# Substitutions in a nanobody modelled against a MerR-type HTH protein

The starting design was a nanobody (VHH) that sat with its CDR2 and CDR3 loops against a largely helical surface of an HTH merR-type domain-containing protein from Planctomycetota. Nothing here was measured; every structure and outcome was computed.

Target sequence: MSEKSKLAPIGAAAKKAGVSRQSLQYYLMVGLLEPTEITPTGRRLFDQKCIERIKIIKKLNKSGYPLRAIRELFMEGRGELKGDNL

Starting nanobody: EVQLVESGGGLVQPGRSLTLSCAASGFTISGRIMGWYRQAPGKQRELVAAILLVLTEYADSVKGRFTISRDNAKNSIYLQMNSLRPEDTALYYCARILEYTWTSDDFYWGQGTQVTVSS

Modelled complex:
Amino acid sequence: MSEKSKLAPIGAAAKKAGVSRQSLQYYLMVGLLEPTEITPTGRRLFDQKCIERIKIIKKLNKSGYPLRAIRELFMEGRGELKGDNL
Amino acid sequence: EVQLVESGGGLVQPGRSLTLSCAASGFTISGRIMGWYRQAPGKQRELVAAILLVLTEYADSVKGRFTISRDNAKNSIYLQMNSLRPEDTALYYCARILEYTWTSDDFYWGQGTQVTVSS
């Protein structure tokens, strides 16, 4: 049975990614990722790709990359980093 | 044009080491997820190791034995394979992973280099 399509609400997604709910809310607010789906009642749901991206954001931020530099990396920035390496 | 060229494979005895190399052209590797995949006969291709900036990720079966590294000046990645086992026998592919996730089905890859671990 495939479970790849299961979606997690924000609390479960944060737990699976090893971040606080508040950190995940902040990542969403500053545009580092978008939820996979938003229900008609406004619940944000996250698939496994989103959870992996949250983990990458956390690890890069802990390594010293500010969130704005991580966002620039993720914004379809072609195949190369911008010249200033934000 | 994007190209990835693997080298360094060969026939080795169990317990020995090999270093694989992958030279990339047509793009700069420094901001991309680059990785090594392998495919053994009768099995699906699996991620072995990946690198993004300072981050690395490894399959559980190779943790502690294999090390991925990157040389931006040579636009190349490497896989140091220590304590090789017969189970590591596979065709090894260098890959440029197109998404910023470790698990992706969108990537470019080279032709591969064969690693055979046998007595």

Numbering is sequential along each chain and follows no antibody scheme. CDR2 supplied a hydrophobic patch: binder L53 lay against target L60 and Y65, binder V54 against target Y65, and binder L55 against target I56, K59 and L60.

CDR3 was more mixed. Binder E99 formed a salt bridge with target K49, on which binder T101 also rested, while binder Y100 packed against target L73 and F74. Binder W102 leaned on target I56, and its backbone hydrogen-bonded to target E52, as did the backbone and side chain of binder T103.

Each mutant carried substitutions in the binder and was compared with the baseline, the best design up to that point.

## L53->P

The CDR2 substitution L53->P was computed to be strongly unfavorable. Leucine had covered target L60 and Y65, and with proline the nanobody could not be placed reliably. Proline has less reach and restricts the backbone, either of which could have disturbed the patch.

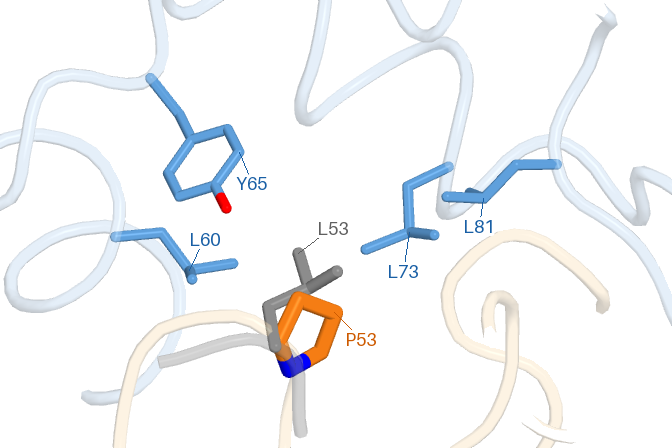
L53->P laid onto the baseline pose, with the old side chain gray, the new one orange and target L60, Y65, L73 and L81 blue. The close-ups each come from a single predicted structure, whose polar contacts are dashed; only those that persist from model to model count as bonds in the text.

## T28->K

In CDR1, T28->K was computed to be essentially neutral. Threonine had only grazed target E80, and lysine found no lasting partner despite its positive charge. The starting design remained the baseline.

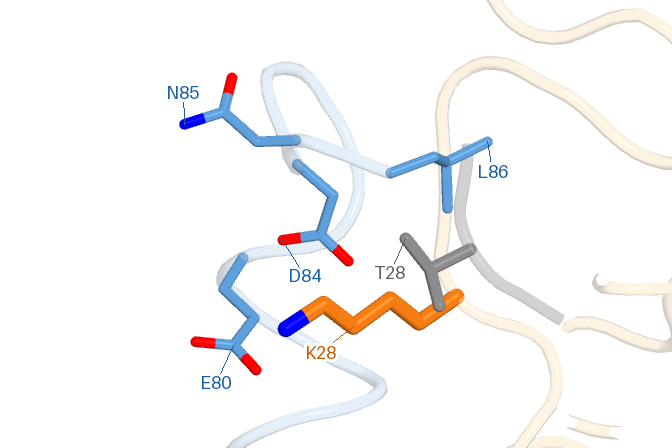
T28->K with target E80, D84, N85 and L86.

## L53->I

L53->I came out as strongly unfavorable in the calculation, and leucine stayed. The packing against target L60 and Y65 gave way to an uncertain pose. Isoleucine is similarly hydrophobic but branches closer to the backbone, so shape appeared to matter here as well as greasiness.

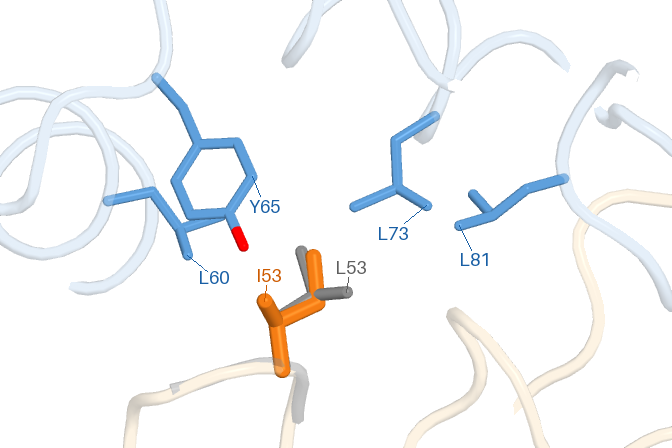
L53->I laid onto the baseline pose, beside target L60, Y65, L73 and L81.

## I97->F/D106->N

The CDR3 pair I97->F/D106->N was computed to be favorable and became the baseline. Neither position held a persistent contact with the target before or after, so the contacts did not explain the gain. An effect on the loop's own conformation was possible, but neither substitution was tested alone.

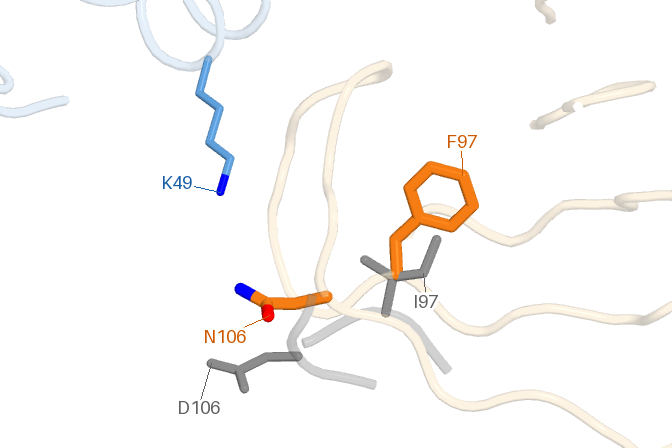
I97->F/D106->N with target K49.

## S30->R/T56->I/T101->S/T103->S

Together, S30->R/T56->I/T101->S/T103->S were computed to be favorable, and all four were carried forward. Binder S101 kept the packing on target K49 and added a hydrogen bond to target E52. Binder T103 had only brushed target Q48, K49 and E52 in the preceding baseline, whereas serine bonded to that glutamate through both backbone and side chain.

The new binder R30 just reached target L73, and binder position 56 stayed out of contact. The pose shifted, bringing binder Y100 against target R53. The smaller serines may have let CDR3 settle around the carboxylate, although the credit belonged to the set as a whole.

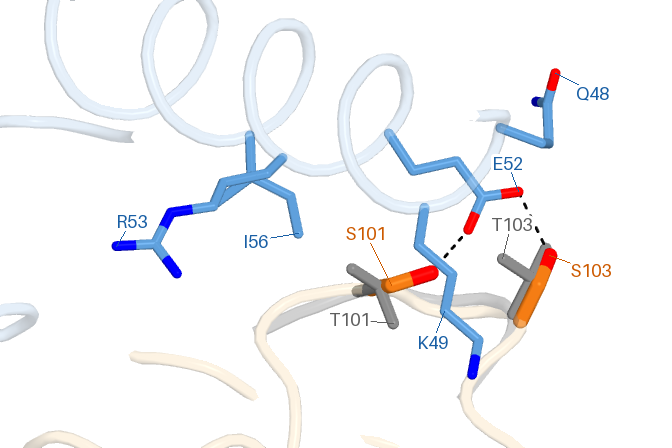
T101->S/T103->S with target Q48, K49, E52, R53 and I56.

## S101->R/S104->Q

A strongly unfavorable result was computed for S101->R/S104->Q, which was dropped. Binder S101 had engaged target K49 and E52, with binder S104 skimming the same lysine, and the mutant had no dependable pose. Longer side chains may have crowded this spot, and arginine would also have put positive charge beside the lysine.

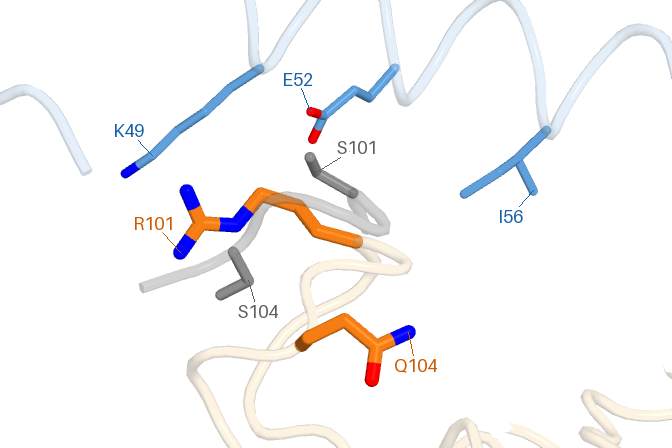
S101->R/S104->Q with target K49, E52 and I56.

## R30->S/L53->P/F97->A/D105->T

R30->S/L53->P/F97->A/D105->T was computed to be highly unfavorable, leaving the baseline unchanged. Binder L53 had by now packed on target L73 as well as L60 and Y65, and binder D105 had formed a salt bridge with target K49. The other two positions had made little or no contact. No convincing complex emerged. Proline had been damaging alone and might have sufficed, though the lost charge could have contributed.

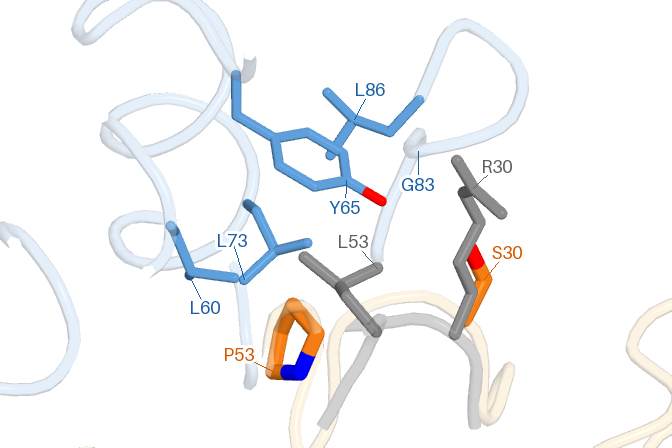
R30->S/L53->P laid onto the baseline pose, with target L60, Y65, L73, G83 and L86.

## F107->V

The computed effect of F107->V was negligible, and phenylalanine was retained. Neither side chain engaged the target steadily, which suggested that the interface did not depend on an aromatic ring at this CDR3 position.

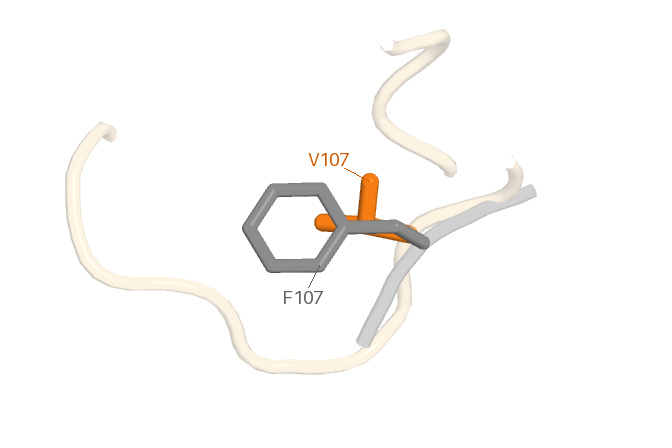
F107->V, with no target residue near enough to be drawn.

## G31->M/L53->H/S101->D/S104->M

The mutant G31->M/L53->H/S101->D/S104->M was computed to be strongly unfavorable and was set aside. It could not be positioned with confidence. Histidine replaced the leucine that had covered target L60, Y65 and L73, and aspartate put an acid where serine had bonded to the acidic target E52. The methionines added bulk where binder G31 and S104 had grazed target L73 and K49, respectively. Any of these could have hurt.

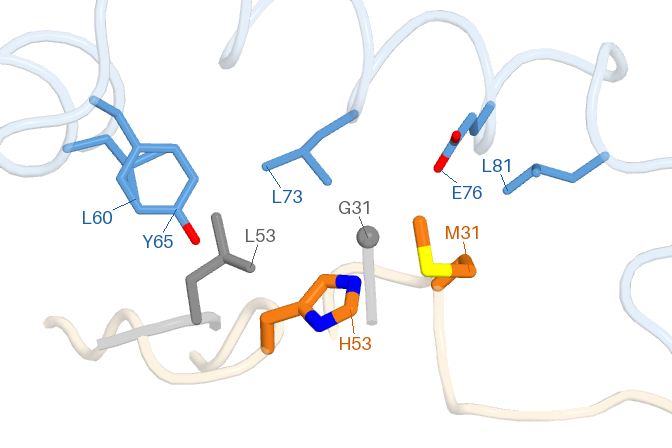
G31->M/L53->H with target L60, Y65, L73, E76 and L81.

## Y100->I

Y100->I, in CDR3, was computed to be favorable and entered the baseline. Tyrosine had packed against target R53 and F74 and hydrogen-bonded to the backbone of target L73. Isoleucine gave up that bond, kept the packing and also reached target I56.

The nanobody shifted, so that binder V2 in the framework met target L81, while binder T28 and R30 settled on target E76 and L73, respectively. A compact aliphatic side chain probably fitted this largely hydrophobic surface better and allowed CDR1 to approach.

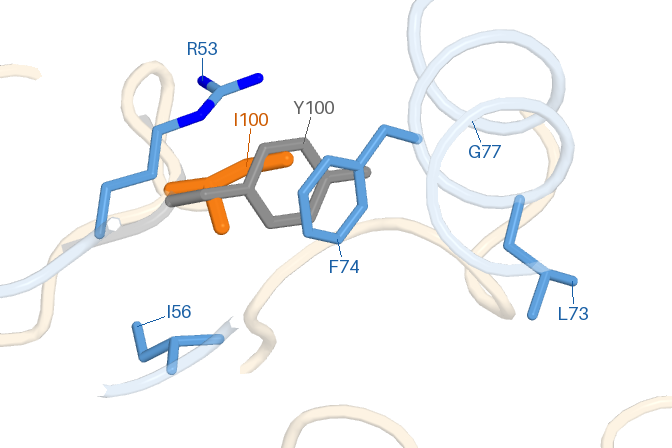
Y100->I with target R53, I56, L73, F74 and G77.

## G31->K

In CDR1, G31->K was computed to be unfavorable and was not kept. Glycine had lightly touched target L73 and F74; lysine packed on that leucine and formed a salt bridge with target E76. However, the pose moved. Although the backbone of binder I100 gained a hydrogen bond to target R53, binder V2, T28 and R30 lost their packing. The attractive local charge pair apparently did not repay those losses.

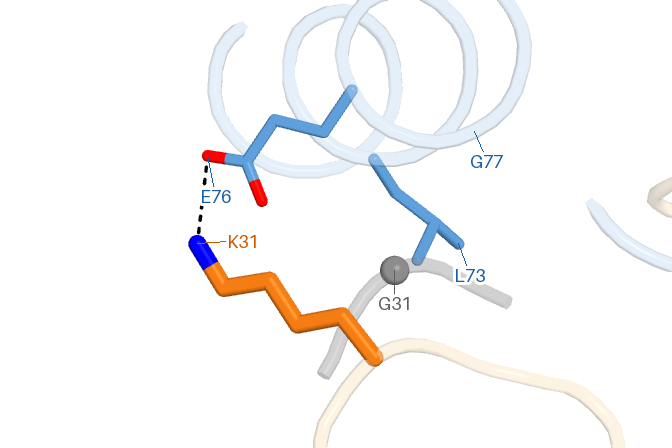
G31->K with target L73, E76 and G77.

## G31->V

For G31->V, the computed outcome was strongly unfavorable, so glycine stayed. Valine rested on target L73 in a shifted pose. Binder R32 gained packing on target L81, and binder E99 and S101 made new contacts with target K49, but binder V2, T28 and R30 again lost their packing. That two such different side chains caused the same losses suggested a need for glycine's small size or backbone freedom.

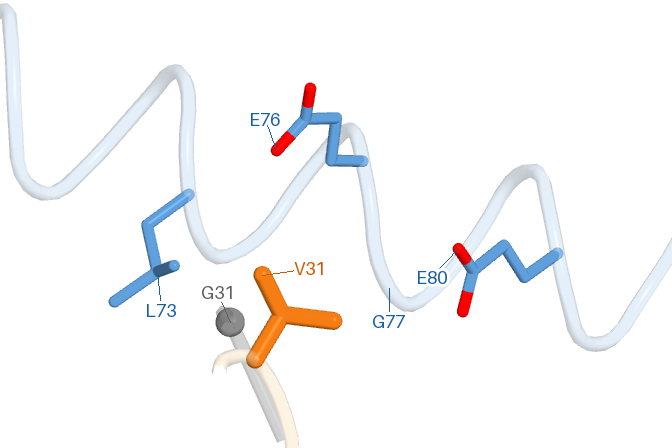
G31->V with target L73, E76, G77 and E80.

## R32->V/W102->H

R32->V/W102->H was computed to be very unfavorable and was discarded. Binder R32 had hydrogen-bonded to the backbone of target F74 and N85 while lying along target G77 and R78. Binder W102 had covered target I56 and bonded through its backbone to target E52. The mutant gave no trustworthy pose. Valine cannot reproduce arginine's reach or side-chain hydrogen bonds, and histidine offers less nonpolar surface than tryptophan, so either could have been responsible.

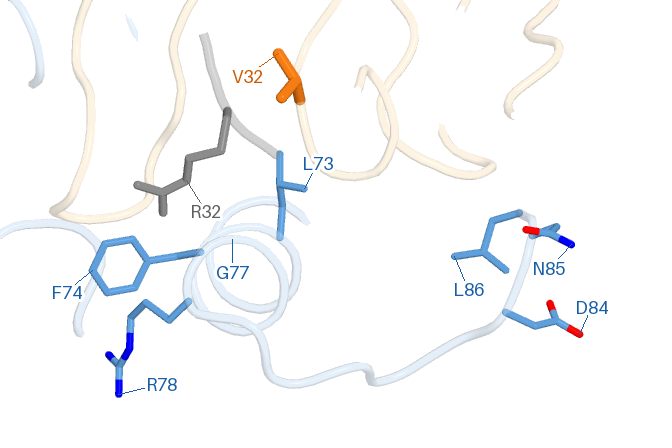
R32->V with target L73, F74, G77, R78, D84, N85 and L86.

## R30->G/R32->E/I100->F/Y108->F

The combination R30->G/R32->E/I100->F/Y108->F was computed to be strongly unfavorable, and the baseline stood. No reliable arrangement was found. Glycine removed the side chain that had packed on target L73 and paired with target E76, and glutamate reversed the charge of binder R32, plausibly a poor match for backbone carbonyls. Phenylalanine also replaced the isoleucine against target R53, I56 and F74 and the tyrosine against target L81. These effects could not be separated.

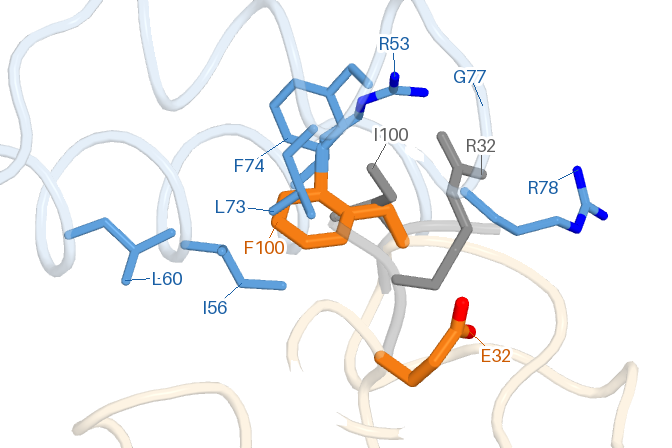
R32->E/I100->F with target R53, I56, L60, L73, F74, G77 and R78.

## T28->Q/L98->V

T28->Q/L98->V proved strongly unfavorable in the computation and was not carried forward. Binder T28 had rested on target E76, and binder L98 had skimmed target D84 and N85; neither replacement held a contact. Binder R32 also lost its hydrogen bonds to the backbone of target F74 and N85, and binder R96 lost its bond to the backbone of target G77. The damage may therefore have been partly indirect, through the positioning of these arginines.

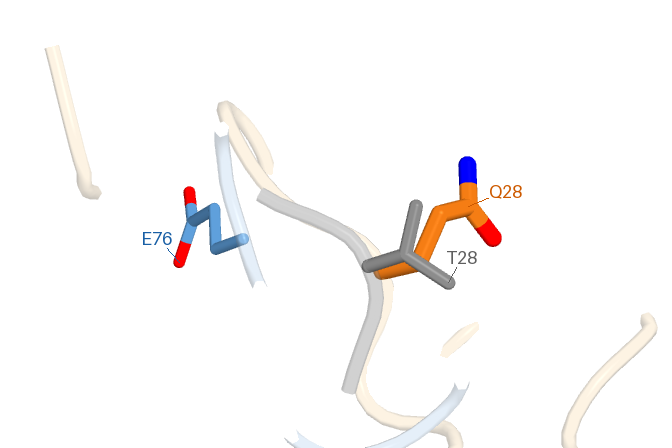
T28->Q with target E76.

## T28->V/I33->F

The CDR1 pair T28->V/I33->F was computed to be highly unfavorable, and neither substitution was kept. The packing of binder T28 on target E76 disappeared, as did the faint contact of binder I33 with target I56. In the shifted pose binder R32 gained a salt bridge with target D84, but binder V2 left target L81 and binder R30 lost its hold on target L73 and E76. The missing hydroxyl, the added ring or both may have displaced the loop.

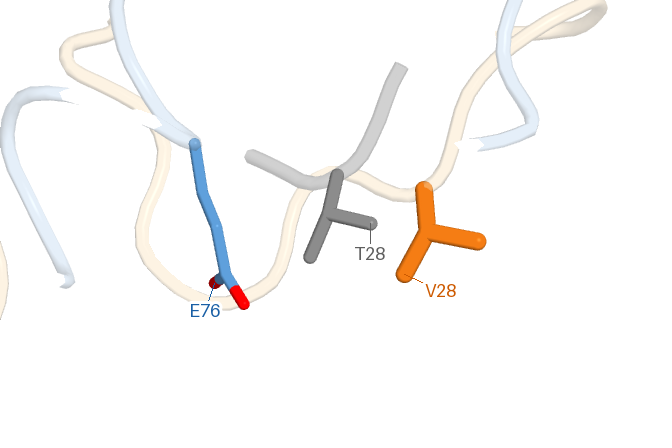
T28->V with target E76.

## The resulting design

The best design overall carried S30->R/T56->I/I97->F/Y100->I/T101->S/T103->S/D106->N. It was computed to be far more favorable than the start, with a confidently predicted interface.

Final nanobody: EVQLVESGGGLVQPGRSLTLSCAASGFTIRGRIMGWYRQAPGKQRELVAAILLVLIEYADSVKGRFTISRDNAKNSIYLQMNSLRPEDTALYYCARFLEISWSSDNFYWGQGTQVTVSS

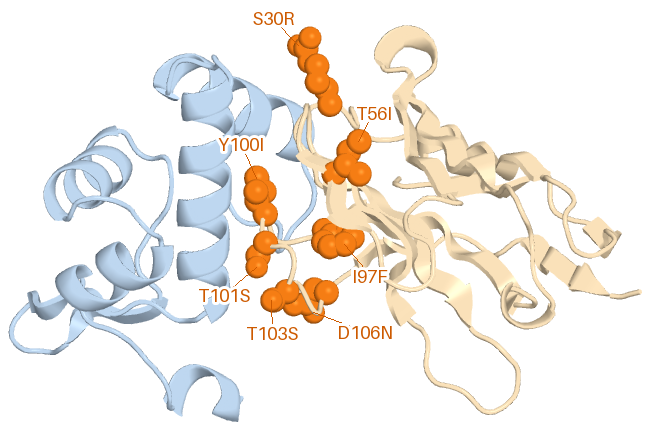
The whole final complex, with the target pale blue, the binder pale orange and side chains that differ from the start as orange spheres.

## What this target wanted from a binder

The predictions favored a closely fitted hydrophobic center. Binder L53, V54 and L55 covered the patch around target L60 and Y65, and binder I100 and W102 met target I56. Leucine was preferred to isoleucine or proline at binder position 53, and isoleucine to tyrosine at 100.

On one flank, the favored design placed small hydroxyl residues, binder S101 and S103, against target E52, and the acidic binder E99 and D105 against target K49. On the other it used arginines: binder R30 paired with target E76, binder R96 paired with target D84, and binder R32 and R96 bonded to the target backbone. Binder T28 on target E76, and binder V2 and Y108 on target L81, completed that edge.

The predictions argued against adding a side chain at binder G31, even one that made a salt bridge. Less directly, since these substitutions came in groups, they argued against bulky or charged residues at binder 101, against removing binder R30 or R32, and against disturbing binder T28 once it had engaged the target. A new local contact was no advantage when the surrounding interface came loose to accommodate it.